# A nanobody against a fish CARD domain-containing protein

The starting design was a nanobody modelled against a CARD domain-containing protein from Percomorphaceae, possibly a single domain of it. It sat with its CDR3 along a short target loop and the neighbouring helices. All structures and outcomes here were computed by a structure prediction model, not measured, and real binding may differ.

Target sequence: MLFSVRSQFVDAVSDPVLNKMLDQLLQQDIINDEEKDSVATKTKADKARTLIDMVRKKGARASSDVIKLIRKLDVHLSEKLHLS

Starting nanobody: EVQLQASGGGLVQAGGSLRLSCAASGRTSIIHRMAWFRQAPGKEREFVTAIRWSDGITSYTDSVKGRFTISRDNAKNTVYLEMNSLKPEDTAVYYCATKPKGSTGNMGYPDGWNYWGQGTQVTVSS

Predicted structure:
């Protein structure tokens, strides 16, 4: 699922939403401090690519958790990505 | 490498209170978080609450917010669960769990946790 929307996510997501996503993923232990730090200094596009790829590689539960997070944090992005 | 011993369960009337304890031993220096889960008969083990060991930040499932309080004593490597305003729906075996520094896995699910105690029965009568 996340791979199919990767390009659209990278193009459409805002940096504030990305930062909120990283904070929430760390809070829930979906990612650790080393993983969050590896993306912290990247440009918006690279941050978005790294985030989605890292989560996708962690498996189906992590991918589902990110989809729920997008729905919570940015309803417009969720609609654009067809994540109903 | 971490052993957990939960205690303090029992039978209590609705509206009553209980305090659970979970003592950690072994390689306690690796502790990242400690948590309580519970399992009612015929149901899956569900997240109740957790505390982050480094700074004491807590998380609670919605059904226990305002009624349950998790706390820690780092010197004793022990967490406590103060359960107030108990309801029959809180009846379950309560398990404590821990996970090491650096581990990943959503803490709201049992498979995100590495070490488990045996559990202690809590029964709330009407």
């Amino acid at each position: 699922m996340l791979f199919s929307v990767r390009s659209q996510f990278v193009d459409a997501v805002s940096d504030p939403v990305l930062n909120k996503m990283l904070d929430q993923l760390l809070q829930q232990d979906i990612i650790n401090d080393e993983e969050k730090d590896s993306v912290a200094t990247k440009t918006k596009a690279d941050k978005a690519r790294t985030l989605i790829d890292m989560v996708r590689k962690k498996g189906a539960r992590a991918s589902s958790d990110v989809i729920k997070l997008i729905r919570k944090l940015d309803v417009h992005l969720s609609e654009k990505l067809h994540l109903s | 490498e971490v052993q957990l011993q939960a205690s303090g369960g029992g039978l209590v009337q609705a509206g009553g209170s209980l305090r659970l304890s979970c003592a950690a031993s072994g390689r306690t220096s690796i502790i990242h978080r400690m948590a309580w889960f519970r399992q009612a008969p015929g149901k899956e083990r569900e997240f109740v609450t957790a505390i982050r060991w480094s700074d004491g930040i807590t998380s609670y499932t919605d059904s226990v917010k305002g009624r349950f309080t998790i706390s820690r004593d780092n010197a004793k490597n022990t967490v406590y669960l103060e359960m107030n305003s108990l309801k029959p729906e809180d009846t379950a075996v309560y398990y404590c769990a821990t996970k090491p520094k650096g581990s990943t896995g959503n803490m709201g699910y049992p498979d995100g946790w590495n070490y488990w105690g045996q559990g202690t029965q809590v029964t709330v009568s009407s």

Numbering runs sequentially along each chain and follows no antibody scheme. The target's Asp29 lay at the centre of the site, forming salt bridges with the nanobody's Arg33 and Lys99 and a hydrogen bond with its His32. Arg33 also hydrogen-bonded to the backbone of target Gln27. CDR3 followed the target from Gln28 to Asn32 and reached across to Arg61 and Asp65 in a helical region.

Each trial mutated the best design so far, called the incumbent, and was compared with it. Mutations always refer to the nanobody.

## CDR3 along the target's loop and helices

Trial 1 combined K101R/M107T. Lys101 had no steady contact with the target, while Met107 rested against target Gln28 and shared a backbone hydrogen bond with it. As a result of the pair, predicted affinity decreased, and the starting design stayed in place. The model could not position the variant with confidence. A short, branched threonine may have covered Gln28 poorly, but its effect could not be separated from that of the arginine.

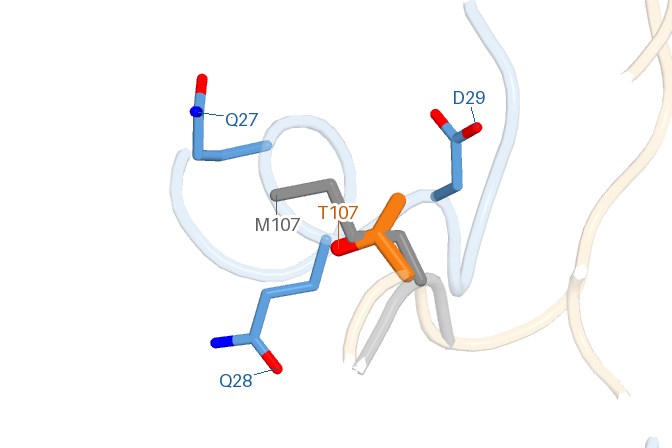
M107T is shown near target Gln27, Gln28 and Asp29, with the old side chain gray, the new one orange and target residues blue, as in all close-ups. Dashes in these pictures mark polar contacts in a single prediction; the text follows the consensus of the predictions, so the two can differ.

Trial 2, Y109V, replaced a tyrosine that lay against target Arg61. Relative to the incumbent, the variant was predicted to bind far worse, and it was dropped. No reliable binding arrangement emerged. An aromatic ring offers a broad face to arginine's flat, charged guanidinium group, an interaction that valine probably could not replace.

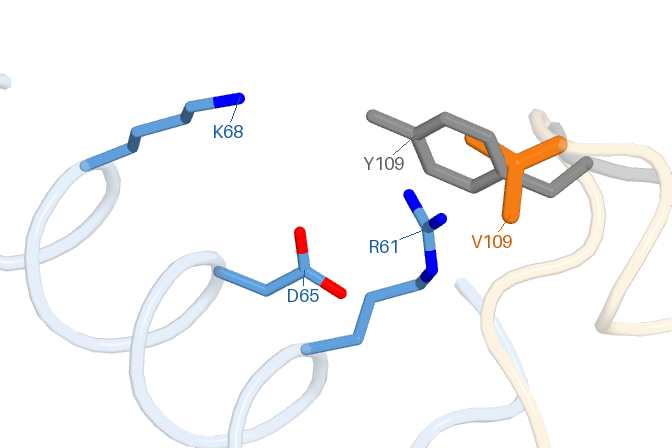
Y109V is shown with target Arg61, Asp65 and Lys68.

Trial 3, G105A, added a methyl group to a glycine whose backbone hydrogen-bonded to that of target Asp29. In silico, the variant's affinity declined steeply from the incumbent's. Its placement on the target became uncertain. Glycine fits tight spaces and adopts backbone angles that other residues find costly, and either property may have mattered where the two chains came so close.

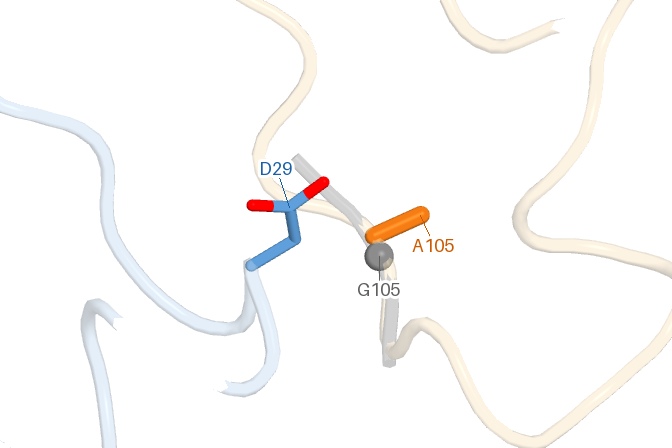
G105A, laid onto the earlier design's pose, is shown with target Asp29.

Trial 4 was N106L. Asn106 touched target Ile30 and hydrogen-bonded to target Asp65. With leucine introduced, the predicted verdict was severe impairment. The model found no convincing way to dock the variant. Leucine is close to asparagine in size but its side chain cannot donate a hydrogen bond, so it probably left the carboxylate of Asp65 facing a nonpolar group.

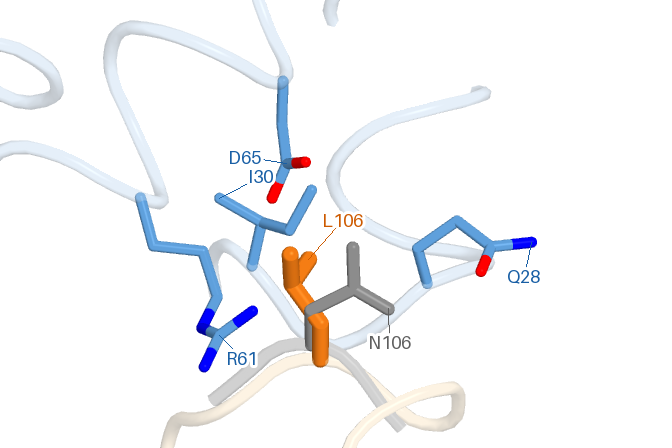
N106L, laid onto the earlier design's pose, is shown with target Gln28, Ile30, Arg61 and Asp65.

Trial 5, D111H, changed the aspartate that formed a salt bridge with target Arg61. As a result, computed affinity fell sharply, and the starting design remained the incumbent. The variant had no dependable pose. Histidine carries no negative charge, so the likely cause was the loss of the arginine's ionic partner.

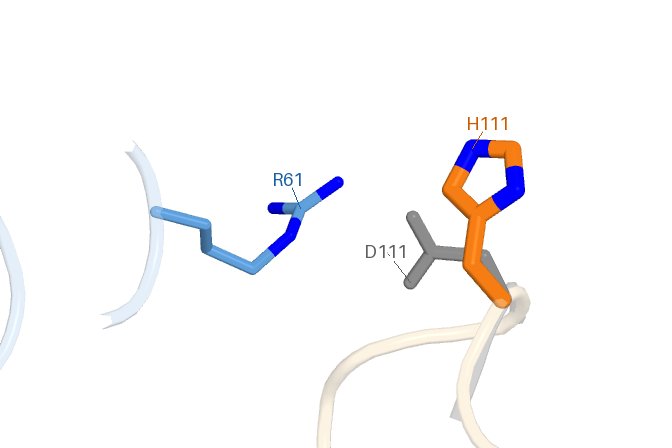
D111H, laid onto the earlier design's pose, is shown with target Arg61.

## Thr104 and the bulky residues of CDR3

Trial 6, T104A, shortened a threonine that nestled against Ile30, Ile31 and Asn32 of the target loop. The model suggested that the variant probably bound worse than the incumbent. Alanine kept contact with Ile31 alone, so it may have been too small to fill the space along the loop.

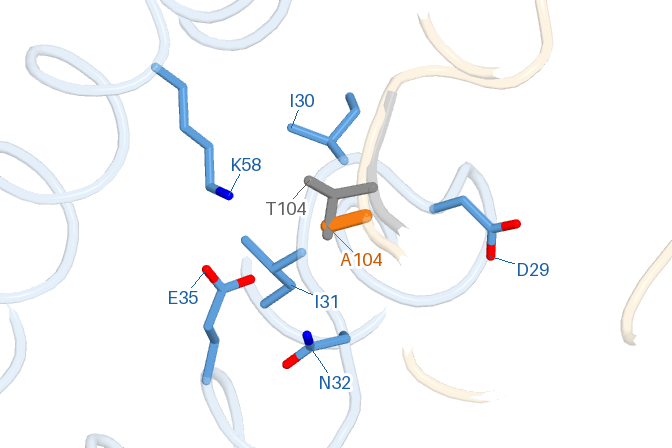
T104A is shown with the target loop from Asp29 to Asn32, along with Glu35 and Lys58.

Trial 7, T104V, exchanged the hydroxyl of that same loop-facing threonine for a methyl. In silico, the variant's affinity was about on par with the incumbent's, and threonine was retained. Valine touched only target Asn32, so the contacts alone did not explain why it fared better than alanine. Its branched shape resembles threonine's, which suggested that shape mattered more than the hydroxyl in this design.

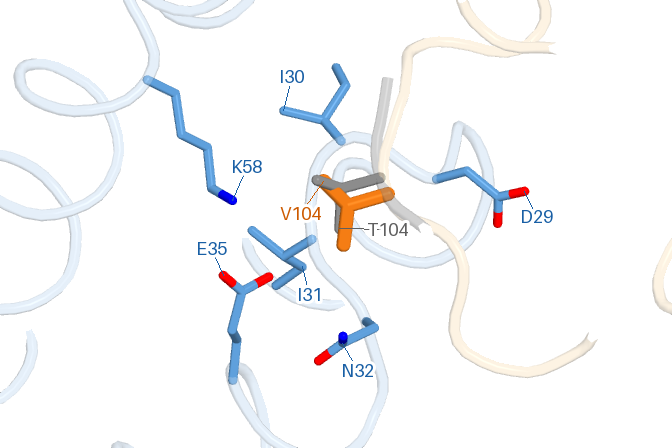
T104V is shown with target Asp29, Ile30, Ile31, Asn32, Glu35 and Lys58.

Trial 8, Y109L, put leucine in place of the ring lying on target Arg61. The computed verdict was a large impairment of binding. As with valine, the model could not settle on a pose. A longer aliphatic side chain was evidently no remedy, which pointed to the tyrosine's aromatic or polar character rather than hydrophobic bulk alone.

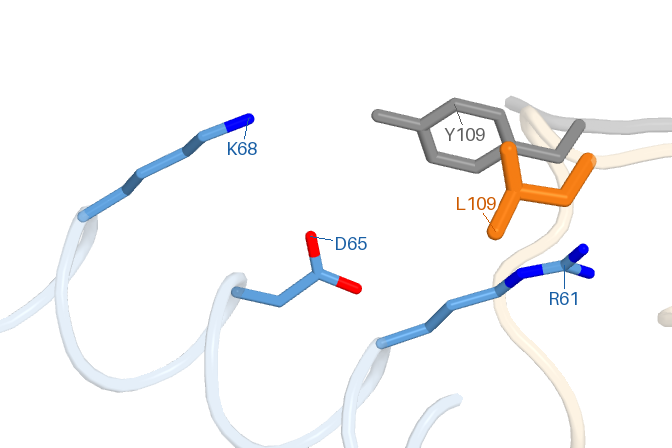
Y109L is shown with target Arg61, Asp65 and Lys68.

Trial 9, W113Y, swapped one aromatic residue for another at a CDR3 position with no consistent target contact. As a result, predicted affinity increased, and the variant became the incumbent. Tyr113 also stayed clear of the target, and the nanobody's Arg33 stopped packing against target Asp29 while keeping its salt bridge. These contacts did not explain the gain, although the smaller ring may have helped CDR3 settle into its binding shape.

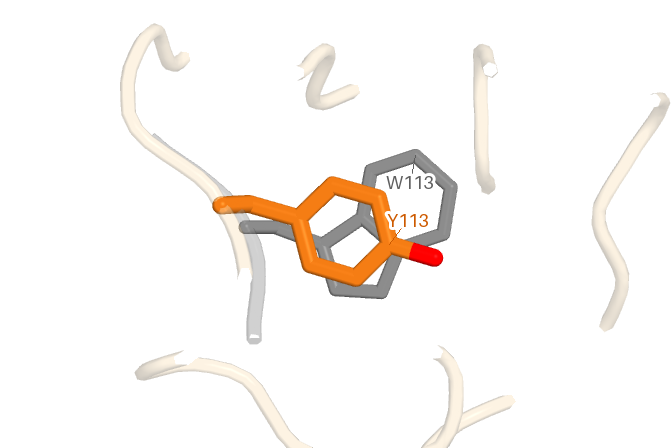
W113Y is shown, with no target residue close enough to be drawn.

Trial 10 was M107Y, at the methionine that leaned on target Gln28 and paired with its backbone. Relative to the incumbent, the variant was expected to bind better, and it was carried forward with W113Y. Tyrosine preserved both the packing and the backbone hydrogen bond. Its flat, rigid ring plausibly offered the glutamine a better surface than a flexible methionine had.

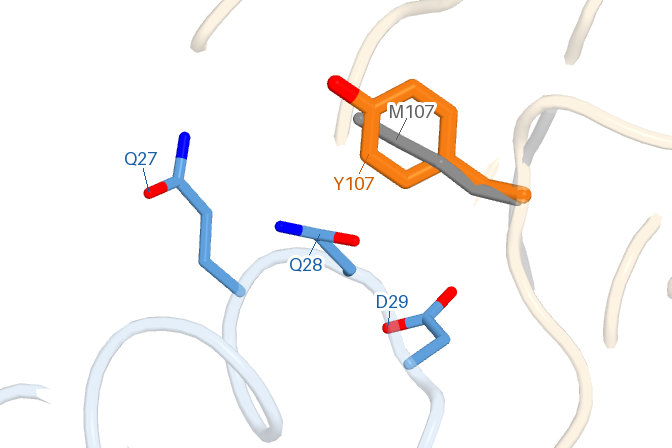
M107Y is shown with target Gln27, Gln28 and Asp29.

## The CDR3 stretch facing Gln28 to Asn32

Trial 11, G105E, placed an acidic side chain on the glycine that paired with the backbone of target Asp29. In silico, affinity dropped far below the incumbent's. No trustworthy pose was found. Repulsion from Asp29 could have contributed, but neutral alanine had also fared badly, so crowding or backbone strain was the simpler inference.

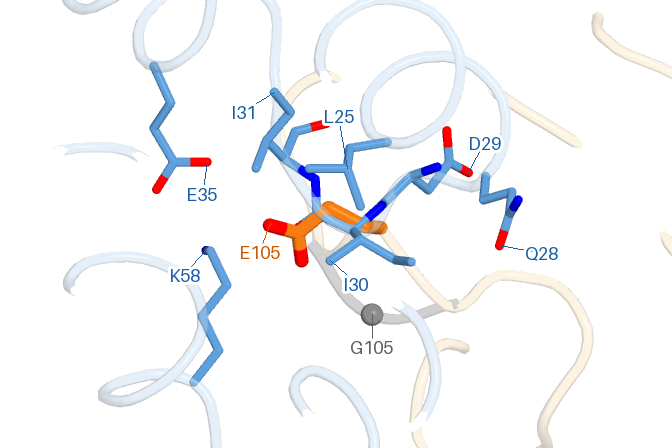
G105E, laid onto the earlier design's pose, is shown with target Leu25, Gln28 to Ile31, Glu35 and Lys58.

Trial 12 combined G102Q/G108L. The backbone of Gly102 hydrogen-bonded to target Asn32, whereas Gly108 made no lasting target contact. With both mutations introduced, the predicted verdict was improvement, and they joined M107Y and W113Y in the new incumbent. Gln102 kept the backbone bond, and Leu108 gained no steady contact. Replacing glycines can stiffen a loop and lower the cost of ordering it on binding, which may have happened here, but neither mutation could be credited alone.

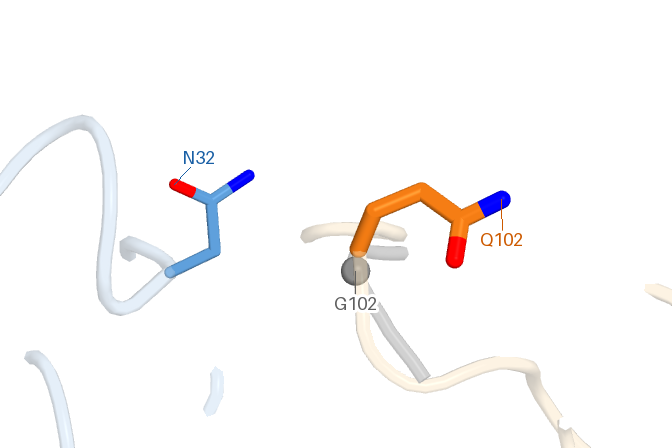
G102Q is shown with target Asn32.

Trial 13, Q102G/Y107M, restored two starting residues. Gln102 had been bonded through its backbone to target Asn32, and Tyr107 had lain on target Gln28 and paired with its backbone. As a result of the reversions, modelled affinity decreased, and the incumbent stood.

Glycine and methionine made those same contacts. Elsewhere, the nanobody's Arg52 and Ser59 gained hydrogen bonds to target Gln27, while Thr104 lost one that it made to target Lys58 in the incumbent. The new bonds evidently did not compensate. The decline fitted the earlier preference for tyrosine at 107, though position 102 may have shared in it.

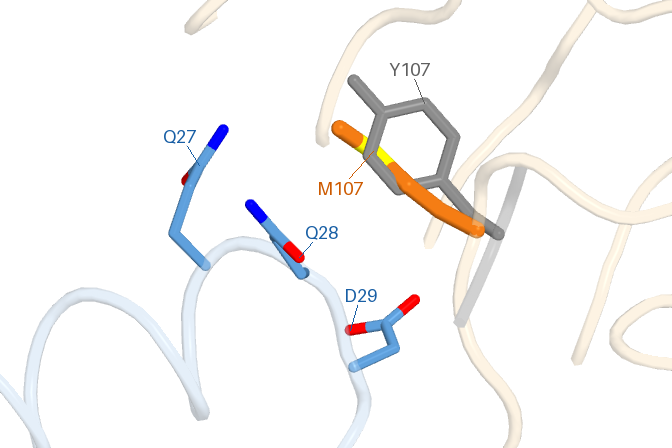
Y107M is shown with target Gln27, Gln28 and Asp29.

Trial 14, K99Y/G105M, altered two partners of target Asp29. Lys99 packed against it and formed a salt bridge, and Gly105 hydrogen-bonded to its backbone. Relative to the incumbent, the variant was predicted to bind much worse. The model could not locate it reliably on the target. The pair removed a complementary charge and added bulk at a close backbone approach, and either change might have been enough.

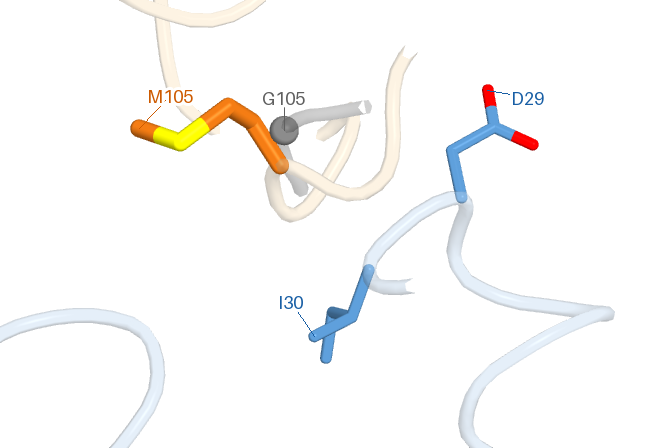
G105M, laid onto the earlier design's pose, is shown with target Asp29 and Ile30.

Trial 15 was Q102G/L108N. Gln102 supplied the backbone bond to target Asn32, and Leu108 had no regular contact with the target. In silico, the variant's affinity declined greatly against the incumbent's. Gly102 kept the bond and Asn108 remained out of contact, so the interface offered no direct explanation. A more flexible loop, or the loss of hydrophobic support within the nanobody, could have been responsible.

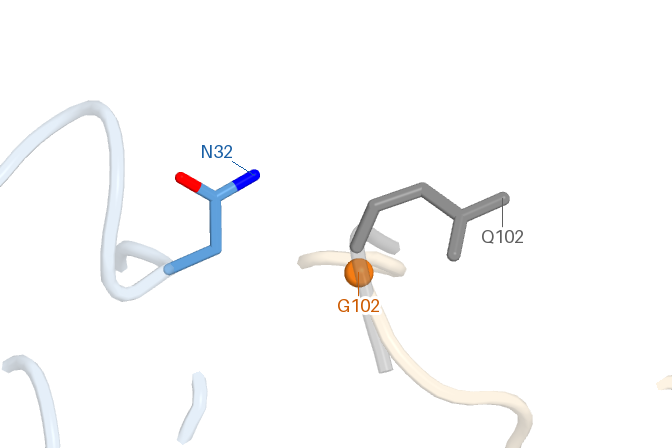
Q102G is shown with target Asn32.

Trial 16, Y107K, put a positive charge in place of the ring that covered target Gln28 at the backbone pairing. The computed verdict for binding was a heavy impairment. Lysine nevertheless kept both interactions with Gln28 and also touched target Asp29. Reaching an acidic residue was apparently no substitute for the ring, perhaps because the nanobody's Arg33 and Lys99 already supplied positive charge there.

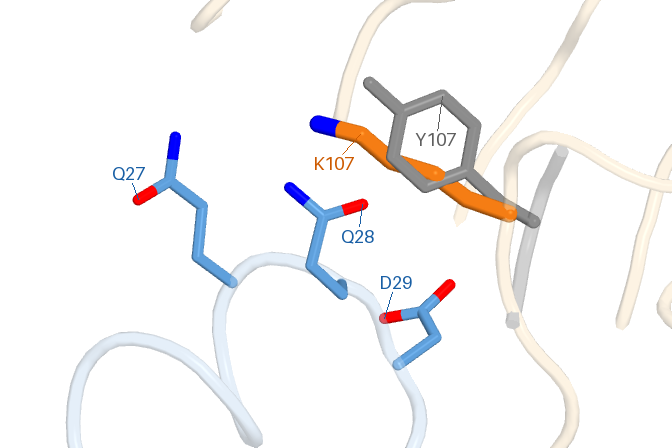
Y107K is shown with target Gln27, Gln28 and Asp29.

Trial 17 combined T104R/Y107L. Thr104 fitted against target Ile30, Ile31 and Asn32 and hydrogen-bonded to target Lys58, while Tyr107 made the packing and backbone contacts with target Gln28. As a result of the two mutations, predicted affinity fell steeply, and the incumbent was unchanged. The variant's binding position was left unresolved. Arginine may have crowded the loop or repelled Lys58, and leucine removed an aromatic surface, but their contributions could not be told apart.

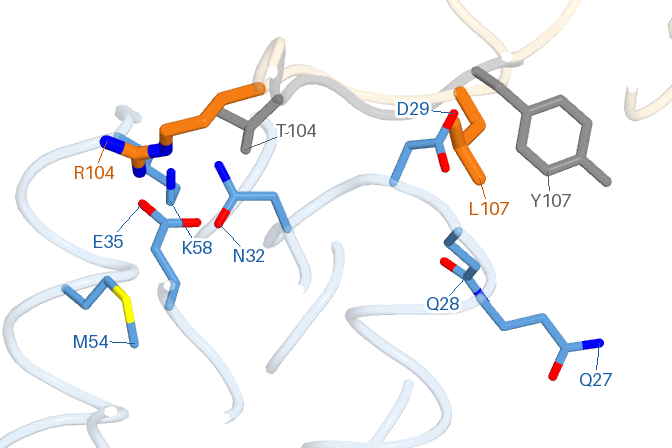
T104R and Y107L, laid onto the earlier design's pose, are shown with target Gln27 to Asp29, Asn32, Glu35, Met54 and Lys58.

## The contacts at Arg61, Gln28 and Asp29

Trial 18, Y109S, replaced the tyrosine resting on target Arg61 with a small polar residue. According to the model, the variant probably bound worse than the incumbent. Serine still touched Arg61 and formed a hydrogen bond with it, and the nanobody's Arg33 regained its packing on target Asp29. The hydrogen bond may have partly offset the missing ring. The loss was milder than with valine or leucine, although those had been tried in the starting design.

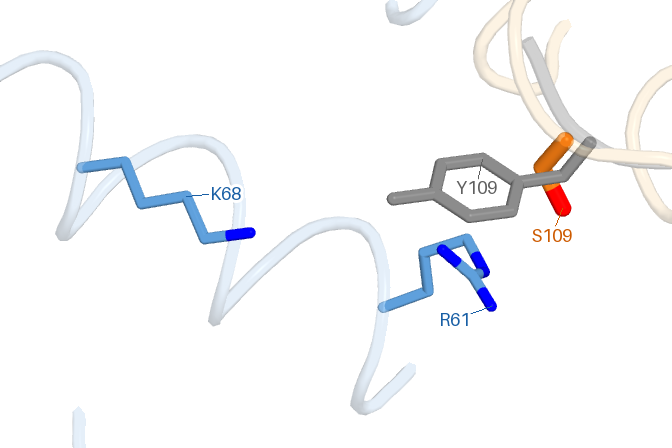
Y109S is shown with target Arg61 and Lys68.

Trial 19 was G105K/Y107F. Gly105 paired with the backbone of target Asp29, and Tyr107 paired with and packed against target Gln28. In silico, the variant's affinity fell far short of the incumbent's. Both new residues kept those contacts, but Gln102 lost its backbone bond to target Asn32, and Thor104's neighbour on the target, Ile30, slipped out of contact with it. A side chain at 105 may have displaced this stretch of CDR3, consistent with the earlier results there, though the missing hydroxyl at 107 could also have counted.

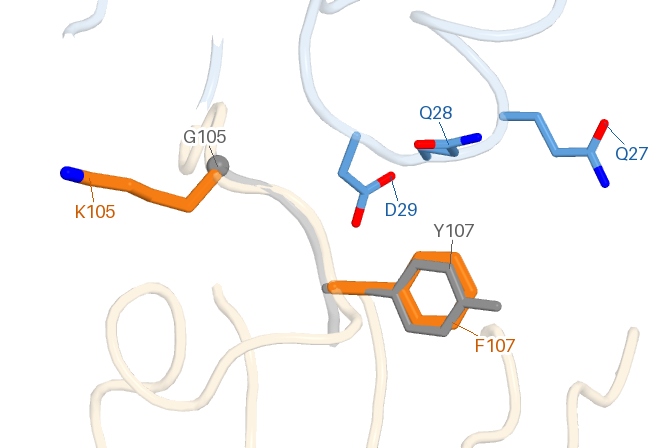
G105K and Y107F are shown with target Gln27, Gln28 and Asp29.

## The resulting interface

The best design overall was the one from trial 12, carrying G102Q/M107Y/G108L/W113Y. It was predicted to bind far better than the starting nanobody, with moderate confidence in the modelled interface.

Final nanobody: EVQLQASGGGLVQAGGSLRLSCAASGRTSIIHRMAWFRQAPGKEREFVTAIRWSDGITSYTDSVKGRFTISRDNAKNTVYLEMNSLKPEDTAVYYCATKPKQSTGNYLYPDGYNYWGQGTQVTVSS

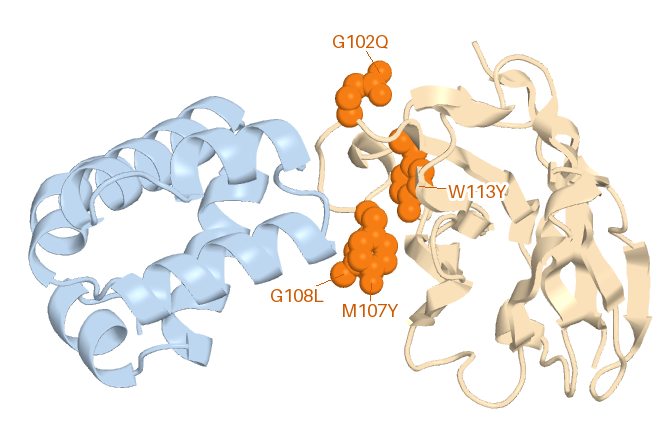
The whole final complex is shown with the target pale blue, the nanobody pale orange and the side chains that differ from the start as orange spheres.

The predictions favored a nanobody that followed the target's backbone closely at Gln28 and Asp29. That meant glycine at 105, where every replacement, alone or in a pair, came with a large predicted loss. At 107 they favored tyrosine over methionine and especially over lysine. His32, Arg33 and Lys99 surrounded target Asp29 in both the starting and final designs, though none was tested alone.

Along the target loop, the predictions favored a compact, branched residue at 104, with threonine retained and valine comparable in the starting design. Target Asp65 appeared to want a hydrogen-bond donor such as Asn106. Target Arg61 was best served by an aromatic face at 109 and a negative charge at 111. Tyr113 and the Gln102/Leu108 pair were also favored, possibly for shaping CDR3, since none added a steady side-chain contact.

The changes to avoid were any side chain at 105, alanine at 104, lysine at 107, aliphatic replacements at 106 or 109, and loss of the charge at 111.